Single replacements in a minibinder against Glo

The target was Glo: MRLLPLLLLFSTSAFASTDCEKAESMLSPSVHLVVQALRLHKQNADHKTIAQWRVNTFNPEIEKIITANELSPKELMSPDLSLTREVYNDVMMRSKIYVGHVYSYSKGTINEDAVEEQRKAINAVVQKFKSICVSQ

The starting design was an 80-residue minibinder: MKEEREKLYEYFRSFFERVMEEAKKSIGNNYSLGVELLEQLKDDFLFLIKVAGDDEEMMEIVDEVYEEEKEKWKEEVKSN

In silico complex, binder last:
């Protein structure tokens, strides 16, 4: 059995904790969904289009992420969070909040600054994940 | 048990407050917009908890935090 001895590529993450593996498994597909919401936002999609996408794609995909990672409520919302477990909740909640803000913007009830603040919050979650789980 | 409940409560409460603070420029002192955001936060937490395992006690805590944060928001709008 050959082990990659080295970290030139990704070697520290080969033995990353279960928490970091789960965090990545949640983060990657969540970011993909957020990018879809961003595209709808940039295209000035109307609120009906955004609502249909939330129901037909976003919500079901979020459910798949949670069930595929076998997360219990306490793992997702742990009061004694490790830094990695904070990423669990932050990824899920910030994705939903962003999508909700894109929807509210399309209805004219909030402005672009509010949407941008939530996009920045998601970027902060991505940077936190990299800081905790990706060896530098 | 009580201590775990208190930690969960504070976790949710601080998350609600962070998001409300982030939204302050957009919602100003508009009471109904702030309540709408608090309701969205509540519904988002309840959705995730229900999908993860239908923890009724945790969902009850989220409801309690929502009501407290809504009351705080009402008082904040009233004093400004």
């Amino acid at each position: 059995m050959r082990l990659l001895p080295l970290l030139l590529l990704f070697s520290t993450s080969a033995f990353a904790s279960t928490d970091c593996e789960k965090a990545e498994s949640m983060l990657s597909p969540s970011v993909h969904l957020v990018v879809q919401a961003l595209r709808l936002h940039k295209q000035n999609a109307d609120h009906k289009t955004i609502a249909q996408w939330r129901v037909n794609t976003f919500n079901p995909e979020i459910e798949k992420i949670i069930t595929a990672n076998e997360l219990s409520p306490k793992e997702l919302m742990s009061p004694d969070l490790s830094l990695t477990r904070e990423v669990y909740n932050d990824v899920m909640m910030r994705s939903k909040i962003y999508v909700g803000h894109v929807y509210s913007y399309s209805k004219g009830t909030i402005n672009e600054d509010a949407v941008e603040e939530q996009r920045k919050a998601i970027n902060a979650v991505v940077q936190k994940f990299k800081s905790i789980c990706v060896s530098q | 048990m009580k201590e775990e409940r208190e930690k969960l409560y504070e976790y949710f409460r601080s998350f609600f407050e962070r998001v409300m603070e982030e939204a302050k420029k957009s919602i100003g002192n508009n009471y109904s917009l702030g309540v709408e955001l608090l309701e969205q936060l509540k519904d988002d937490f309840l959705f995730l908890i229900k999908v993860a395992g239908d923890d009724e006690e945790m969902m009850e805590i989220v409801d309690e935090v929502y009501e407290e944060e809504k009351e705080k928001w009402k008082e904040e709008v009233k004093s400004n």

All structures and binding outcomes described here were computed, not measured.

The first mutant had isoleucine in place of binder Leu8 and was predicted to bind more weakly than the starting design, which remained the incumbent. From the first helix, the leucine had rested against target Pro79, whereas isoleucine found no lasting partner. Binder Tyr11 also lost its hold on target Asn89. Branching nearer the backbone probably left the side chain poorly shaped to reach the proline.

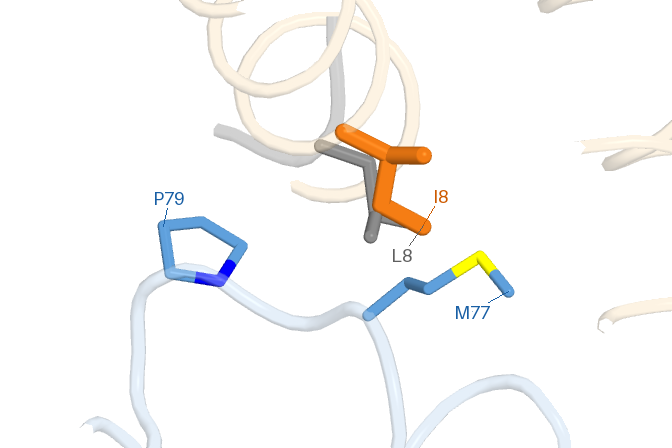
Isoleucine in place of Leu8 near target Met77 and Pro79, with the old side chain gray, the new one orange and target residues blue. Throughout, dashed lines are the polar contacts of just the one model drawn; the discussion ignores those that don't recur across predictions.

Glutamine in place of binder Tyr11 made predicted binding much weaker. The tyrosine, also on the first helix, had lain against target Met77 and Asn89 and hydrogen-bonded to the latter. Glutamine kept only Met77. Although its amide can form hydrogen bonds, it apparently could not match the ring's reach and broad surface.

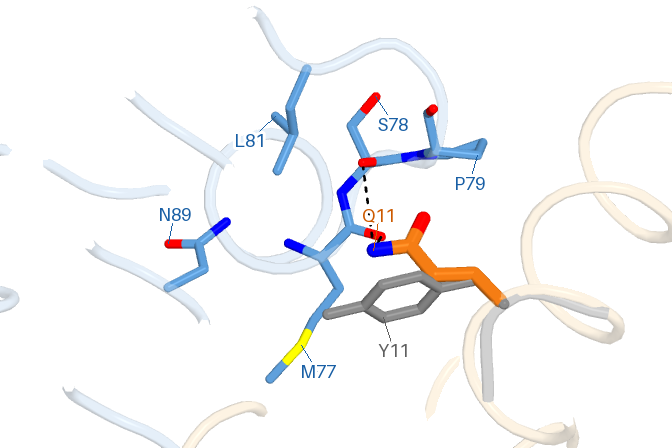
Glutamine in place of Tyr11, with target Met77, Pro79 and Asn89.

With alanine in place of binder Lys7, the design was predicted to bind far more weakly. The lysine had formed a salt bridge with Asp80 in a target loop, which a methyl group cannot do. Losing that pair was a plausible cause, but the mutant could not be placed reliably on the target.

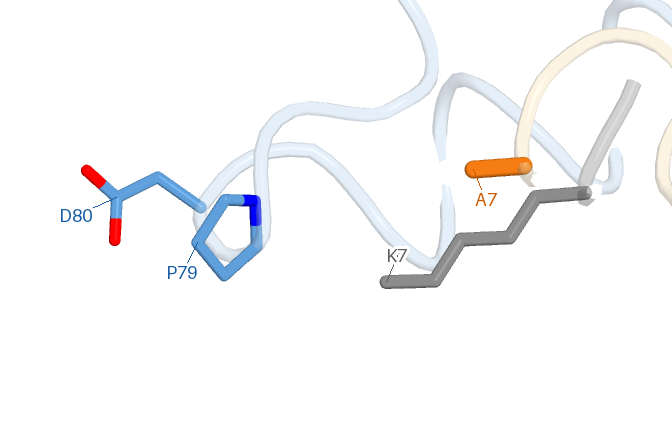
Alanine in place of Lys7, with target Pro79 and Asp80.

A mutant carrying histidine in place of binder Phe15 was predicted to bind much more weakly. The phenylalanine had reached from the first helix to cover Met93, Arg94 and Ile97 on a target helix. No dependable binding arrangement emerged for histidine, whose smaller, more polar ring presumably suited this largely greasy patch poorly.

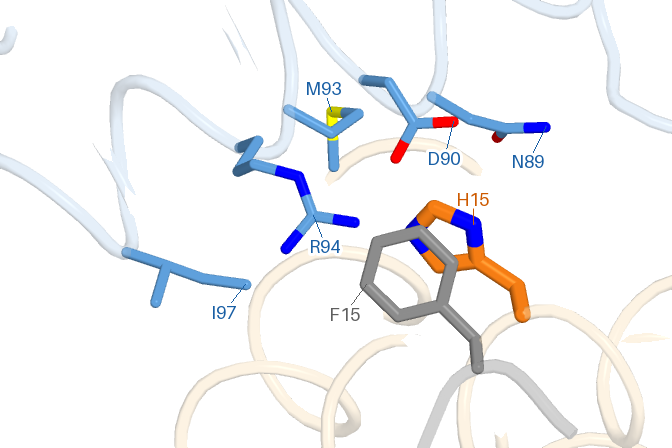
Histidine in place of Phe15, with target Met93, Arg94 and Ile97.

Threonine in place of binder Phe45 weakened predicted binding. This second-helix position touched target Met77 and Met93 both before and after the replacement, but binder Tyr11 lost target Asn89 and binder Asp44 slipped off Met93. The large ring may have filled the space between the methionines better and steadied its neighbours.

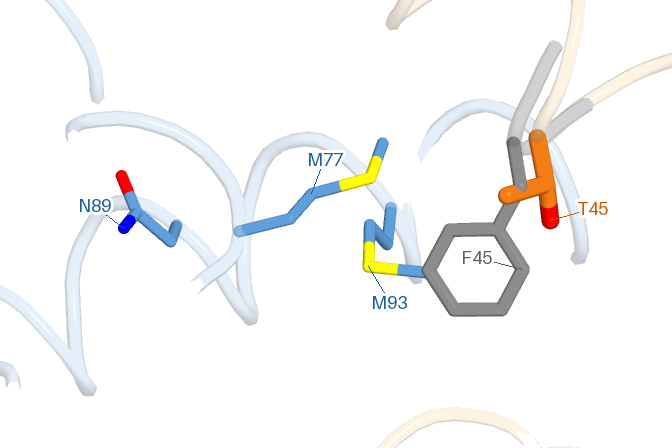
Threonine in place of Phe45, with target Met77, Asn89 and Met93.

When aspartate stood in place of binder Phe15, the design was predicted to bind far more weakly. Its position on the target was uncertain. A short carboxylate would offer little cover to target Met93 and Ile97, and would be costly to strip of water beside them.

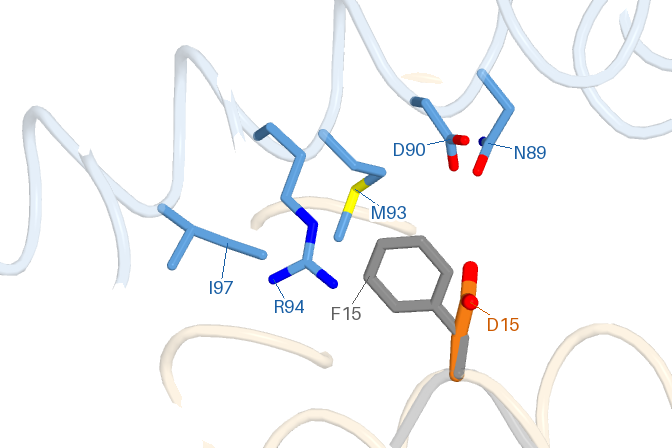
Aspartate in place of Phe15, laid onto the incumbent's pose, with target Met93, Arg94 and Ile97.

Histidine in place of binder Asp44 gave a mutant predicted to bind much more weakly. The aspartate, on the second helix, had touched target Met93 and formed a salt bridge with target Lys96. Histidine kept Met93 and hydrogen-bonded to the lysine, but the binder shifted, making new nonpolar contacts while its Phe15 left target Ile97 and its Glu22 left target Gln118. A hydrogen bond seemed a poor substitute for the charge pair.

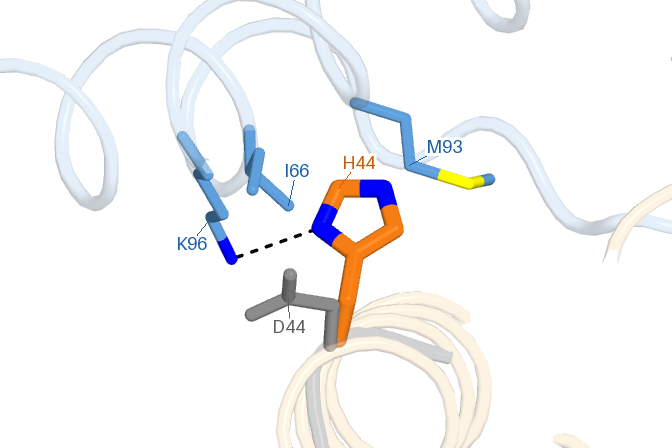
Histidine in place of Asp44, with the old binder laid onto the new pose, beside target Ile66, Met93 and Lys96.

Predicted binding was far weaker with arginine in place of binder Val51. The valine, late in the second helix, had nestled against target Glu63 and Ile66. Arginine might in principle have paired with the glutamate, but no credible complex emerged. Its long, charged side chain may have been too much for a spot that fitted a compact hydrophobic one.

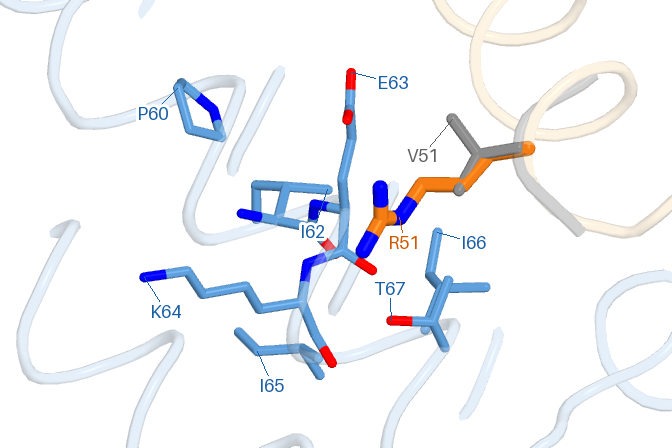
Arginine in place of Val51, laid onto the incumbent's pose, with target Ile62, Glu63, Ile66 and Thr67.

The mutant with arginine in place of binder Phe15 was predicted to bind much more weakly. Arginine formed salt bridges with target Glu86 and Asp90, but gave up the ring's contacts with Met93, Arg94 and Ile97, and binder Tyr11 lost target Asn89. The new charge pairs apparently did not repay the loss of nonpolar packing.

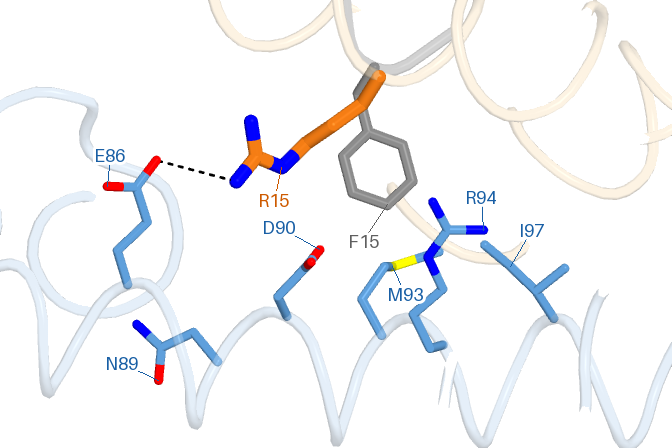
Arginine in place of Phe15, with target Glu86, Asp90, Met93, Arg94 and Ile97.

Leucine in place of binder Asp44 left the design predicted to bind far more weakly, with no well-defined placement on the target. Leucine resembles aspartate in shape but cannot pair with target Lys96. Together with the histidine mutant, this suggested that the negative charge mattered here.

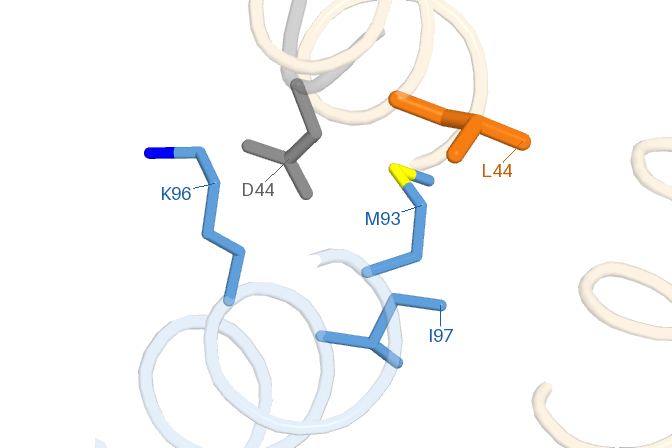
Leucine in place of Asp44, laid onto the incumbent's pose, with target Met93, Lys96 and Ile97.

With tyrosine in place of binder Lys7, predicted binding was much weaker. The ring settled against target Met77, and the salt bridge to target Asp80 was gone. Nearby contacts rearranged, with binder Leu8 moving from target Pro79 to Met77 and binder Phe12 losing Met77. Since both a small and a large neutral residue had fared badly, the lysine's charge was probably what counted.

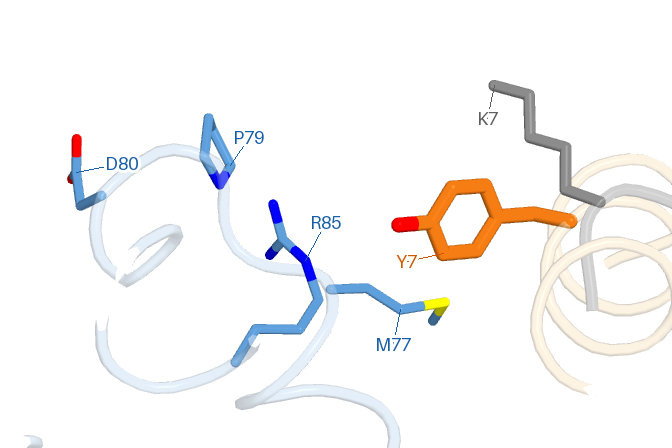
Tyrosine in place of Lys7, with target Met77, Pro79 and Asp80.

A design bearing tyrosine in place of binder Ala52 was predicted to bind far more weakly. The alanine, near the end of the second helix, had sat against target Ser72 and Pro73. The mutant could not be positioned with any assurance, and the likeliest reading was that the ring did not fit where the chains came so close.

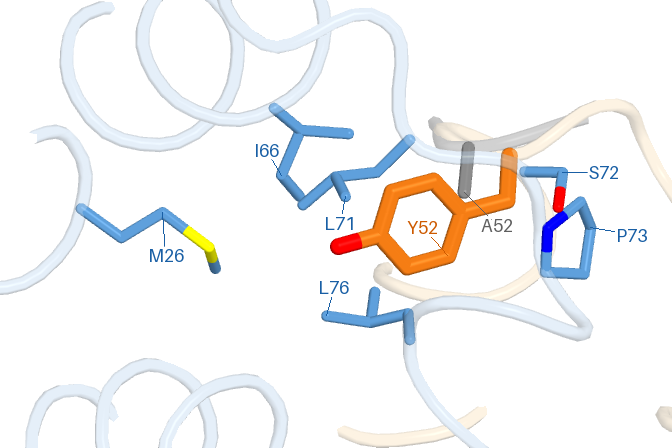
Tyrosine in place of Ala52, laid onto the incumbent's pose, with target Leu71, Ser72, Pro73 and Leu76.

Tryptophan in place of binder Phe15 was predicted to bind more tightly, and this mutant became the incumbent. The indole kept the contacts with target Met93, Arg94 and Ile97 and extended to Asp90. Elsewhere, binder Gln40 came to rest on target Gly100, while binder Asp44 lost touch with Met93. Set beside histidine, aspartate and arginine, the result suggested that this patch rewarded a broad, mostly nonpolar aromatic face.

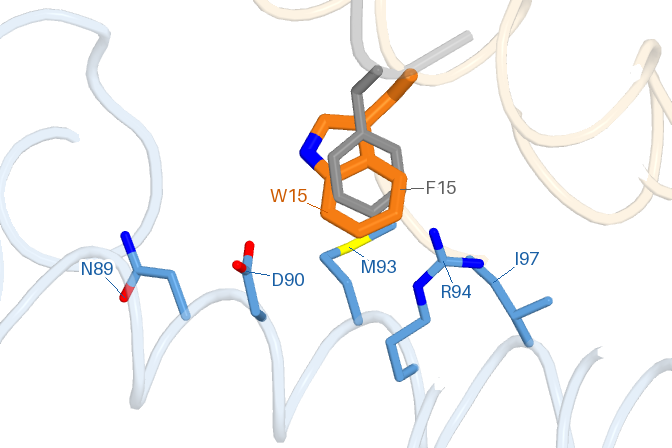
Tryptophan in place of Phe15, with target Asp90, Met93, Arg94 and Ile97.

Leucine in place of binder Ala52, added to the Trp15 incumbent, gave a mutant predicted to bind more weakly. Leucine kept target Ser72 and Pro73 and also reached Ile66, Leu71 and Leu76, while binder Met58 on the third helix lost target Lys74. The wider contact did not help. As with tyrosine, the added bulk may have kept this end of the binder from seating closely.

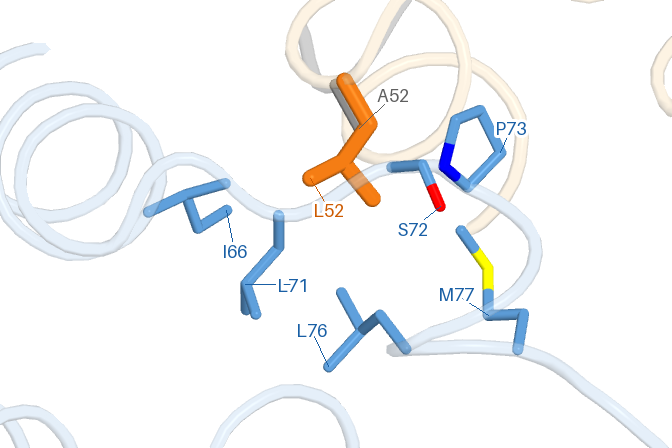
Leucine in place of Ala52, with target Ile66, Leu71, Ser72, Pro73 and Leu76.

Asparagine in place of binder Gln40 left predicted binding essentially unchanged, so the incumbent kept its glutamine. That second-helix residue had lain on target Gly100 and hydrogen-bonded to Ser104, whereas the shorter asparagine only grazed the serine. The mutant also showed salt bridges that the incumbent's model lacked, from binder Lys7 to target Asp80 and from binder Glu36 to target Lys107. Either the glutamine contributed little or these made up for it.

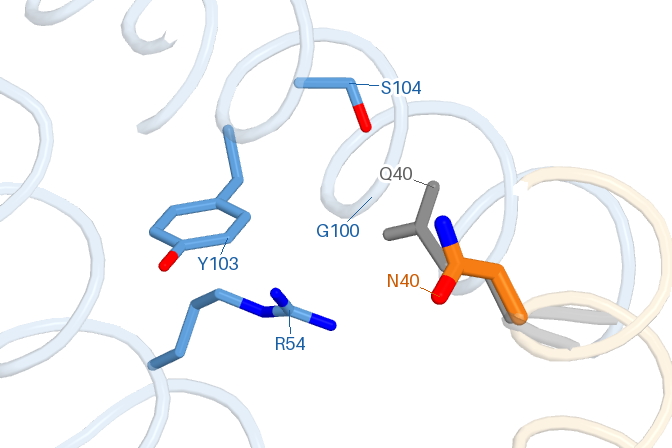
Asparagine in place of Gln40, with target Gly100 and Ser104.

With alanine in place of binder Leu33, the design was predicted to bind more tightly and became the incumbent. The leucine, early in the second helix, had leaned on Thr109 in a target loop, which alanine scarcely reached. Binder Glu36 now hydrogen-bonded to target Ser104 and paired with Lys107, and binder Gln40 hydrogen-bonded to the backbone of target Gly100. Trimming the leucine may have let these polar groups settle into place. The Lys107 bridge alone was unlikely to explain the gain, having also appeared in mutants that did not improve.

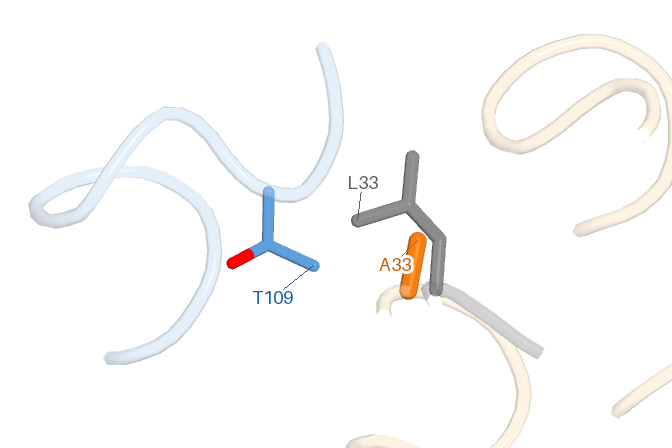
Alanine in place of Leu33, with target Thr109.

The best design overall carried Trp15 and Ala33 together. It was predicted to bind far more tightly than the starting design, with a confidently modelled interface, and its sequence was: MKEEREKLYEYFRSWFERVMEEAKKSIGNNYSAGVELLEQLKDDFLFLIKVAGDDEEMMEIVDEVYEEEKEKWKEEVKSN

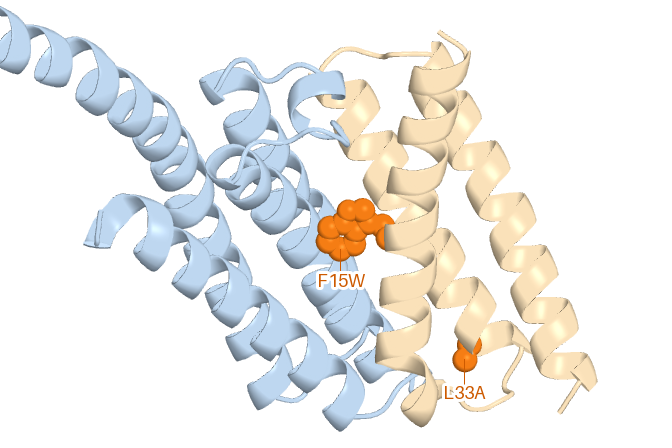
The whole final complex, with the target pale blue, the binder pale orange and the side chains of Trp15 and Ala33 as orange spheres.

Taken together, the predictions favored a binder that covers Glo's Met77, Met93 and Ile97 with large nonpolar side chains. Tryptophan did best of the residues tried at binder position 15, phenylalanine was preferred at 45, and tyrosine at 11 combined packing on Met77 with a hydrogen bond to target Asn89. Leucine was preferred to isoleucine at 8. Binder Phe12, Val19, Leu41, Leu48 and Ile49 also lined this surface in the final model, though they were never varied.

Around that core, the predictions favored a positive charge at binder position 7 for target Asp80 and a negative one at 44 for target Lys96. They favored compact side chains at 51 and 52, facing target Ile66 and Pro73, and at 33 beside target Thr109, while position 40 accepted either amide. What they argued against was polar or charged replacements for the core aromatics, loss of the charge at 7 or 44, and extra bulk where the chains lay close, even when it brought new contacts.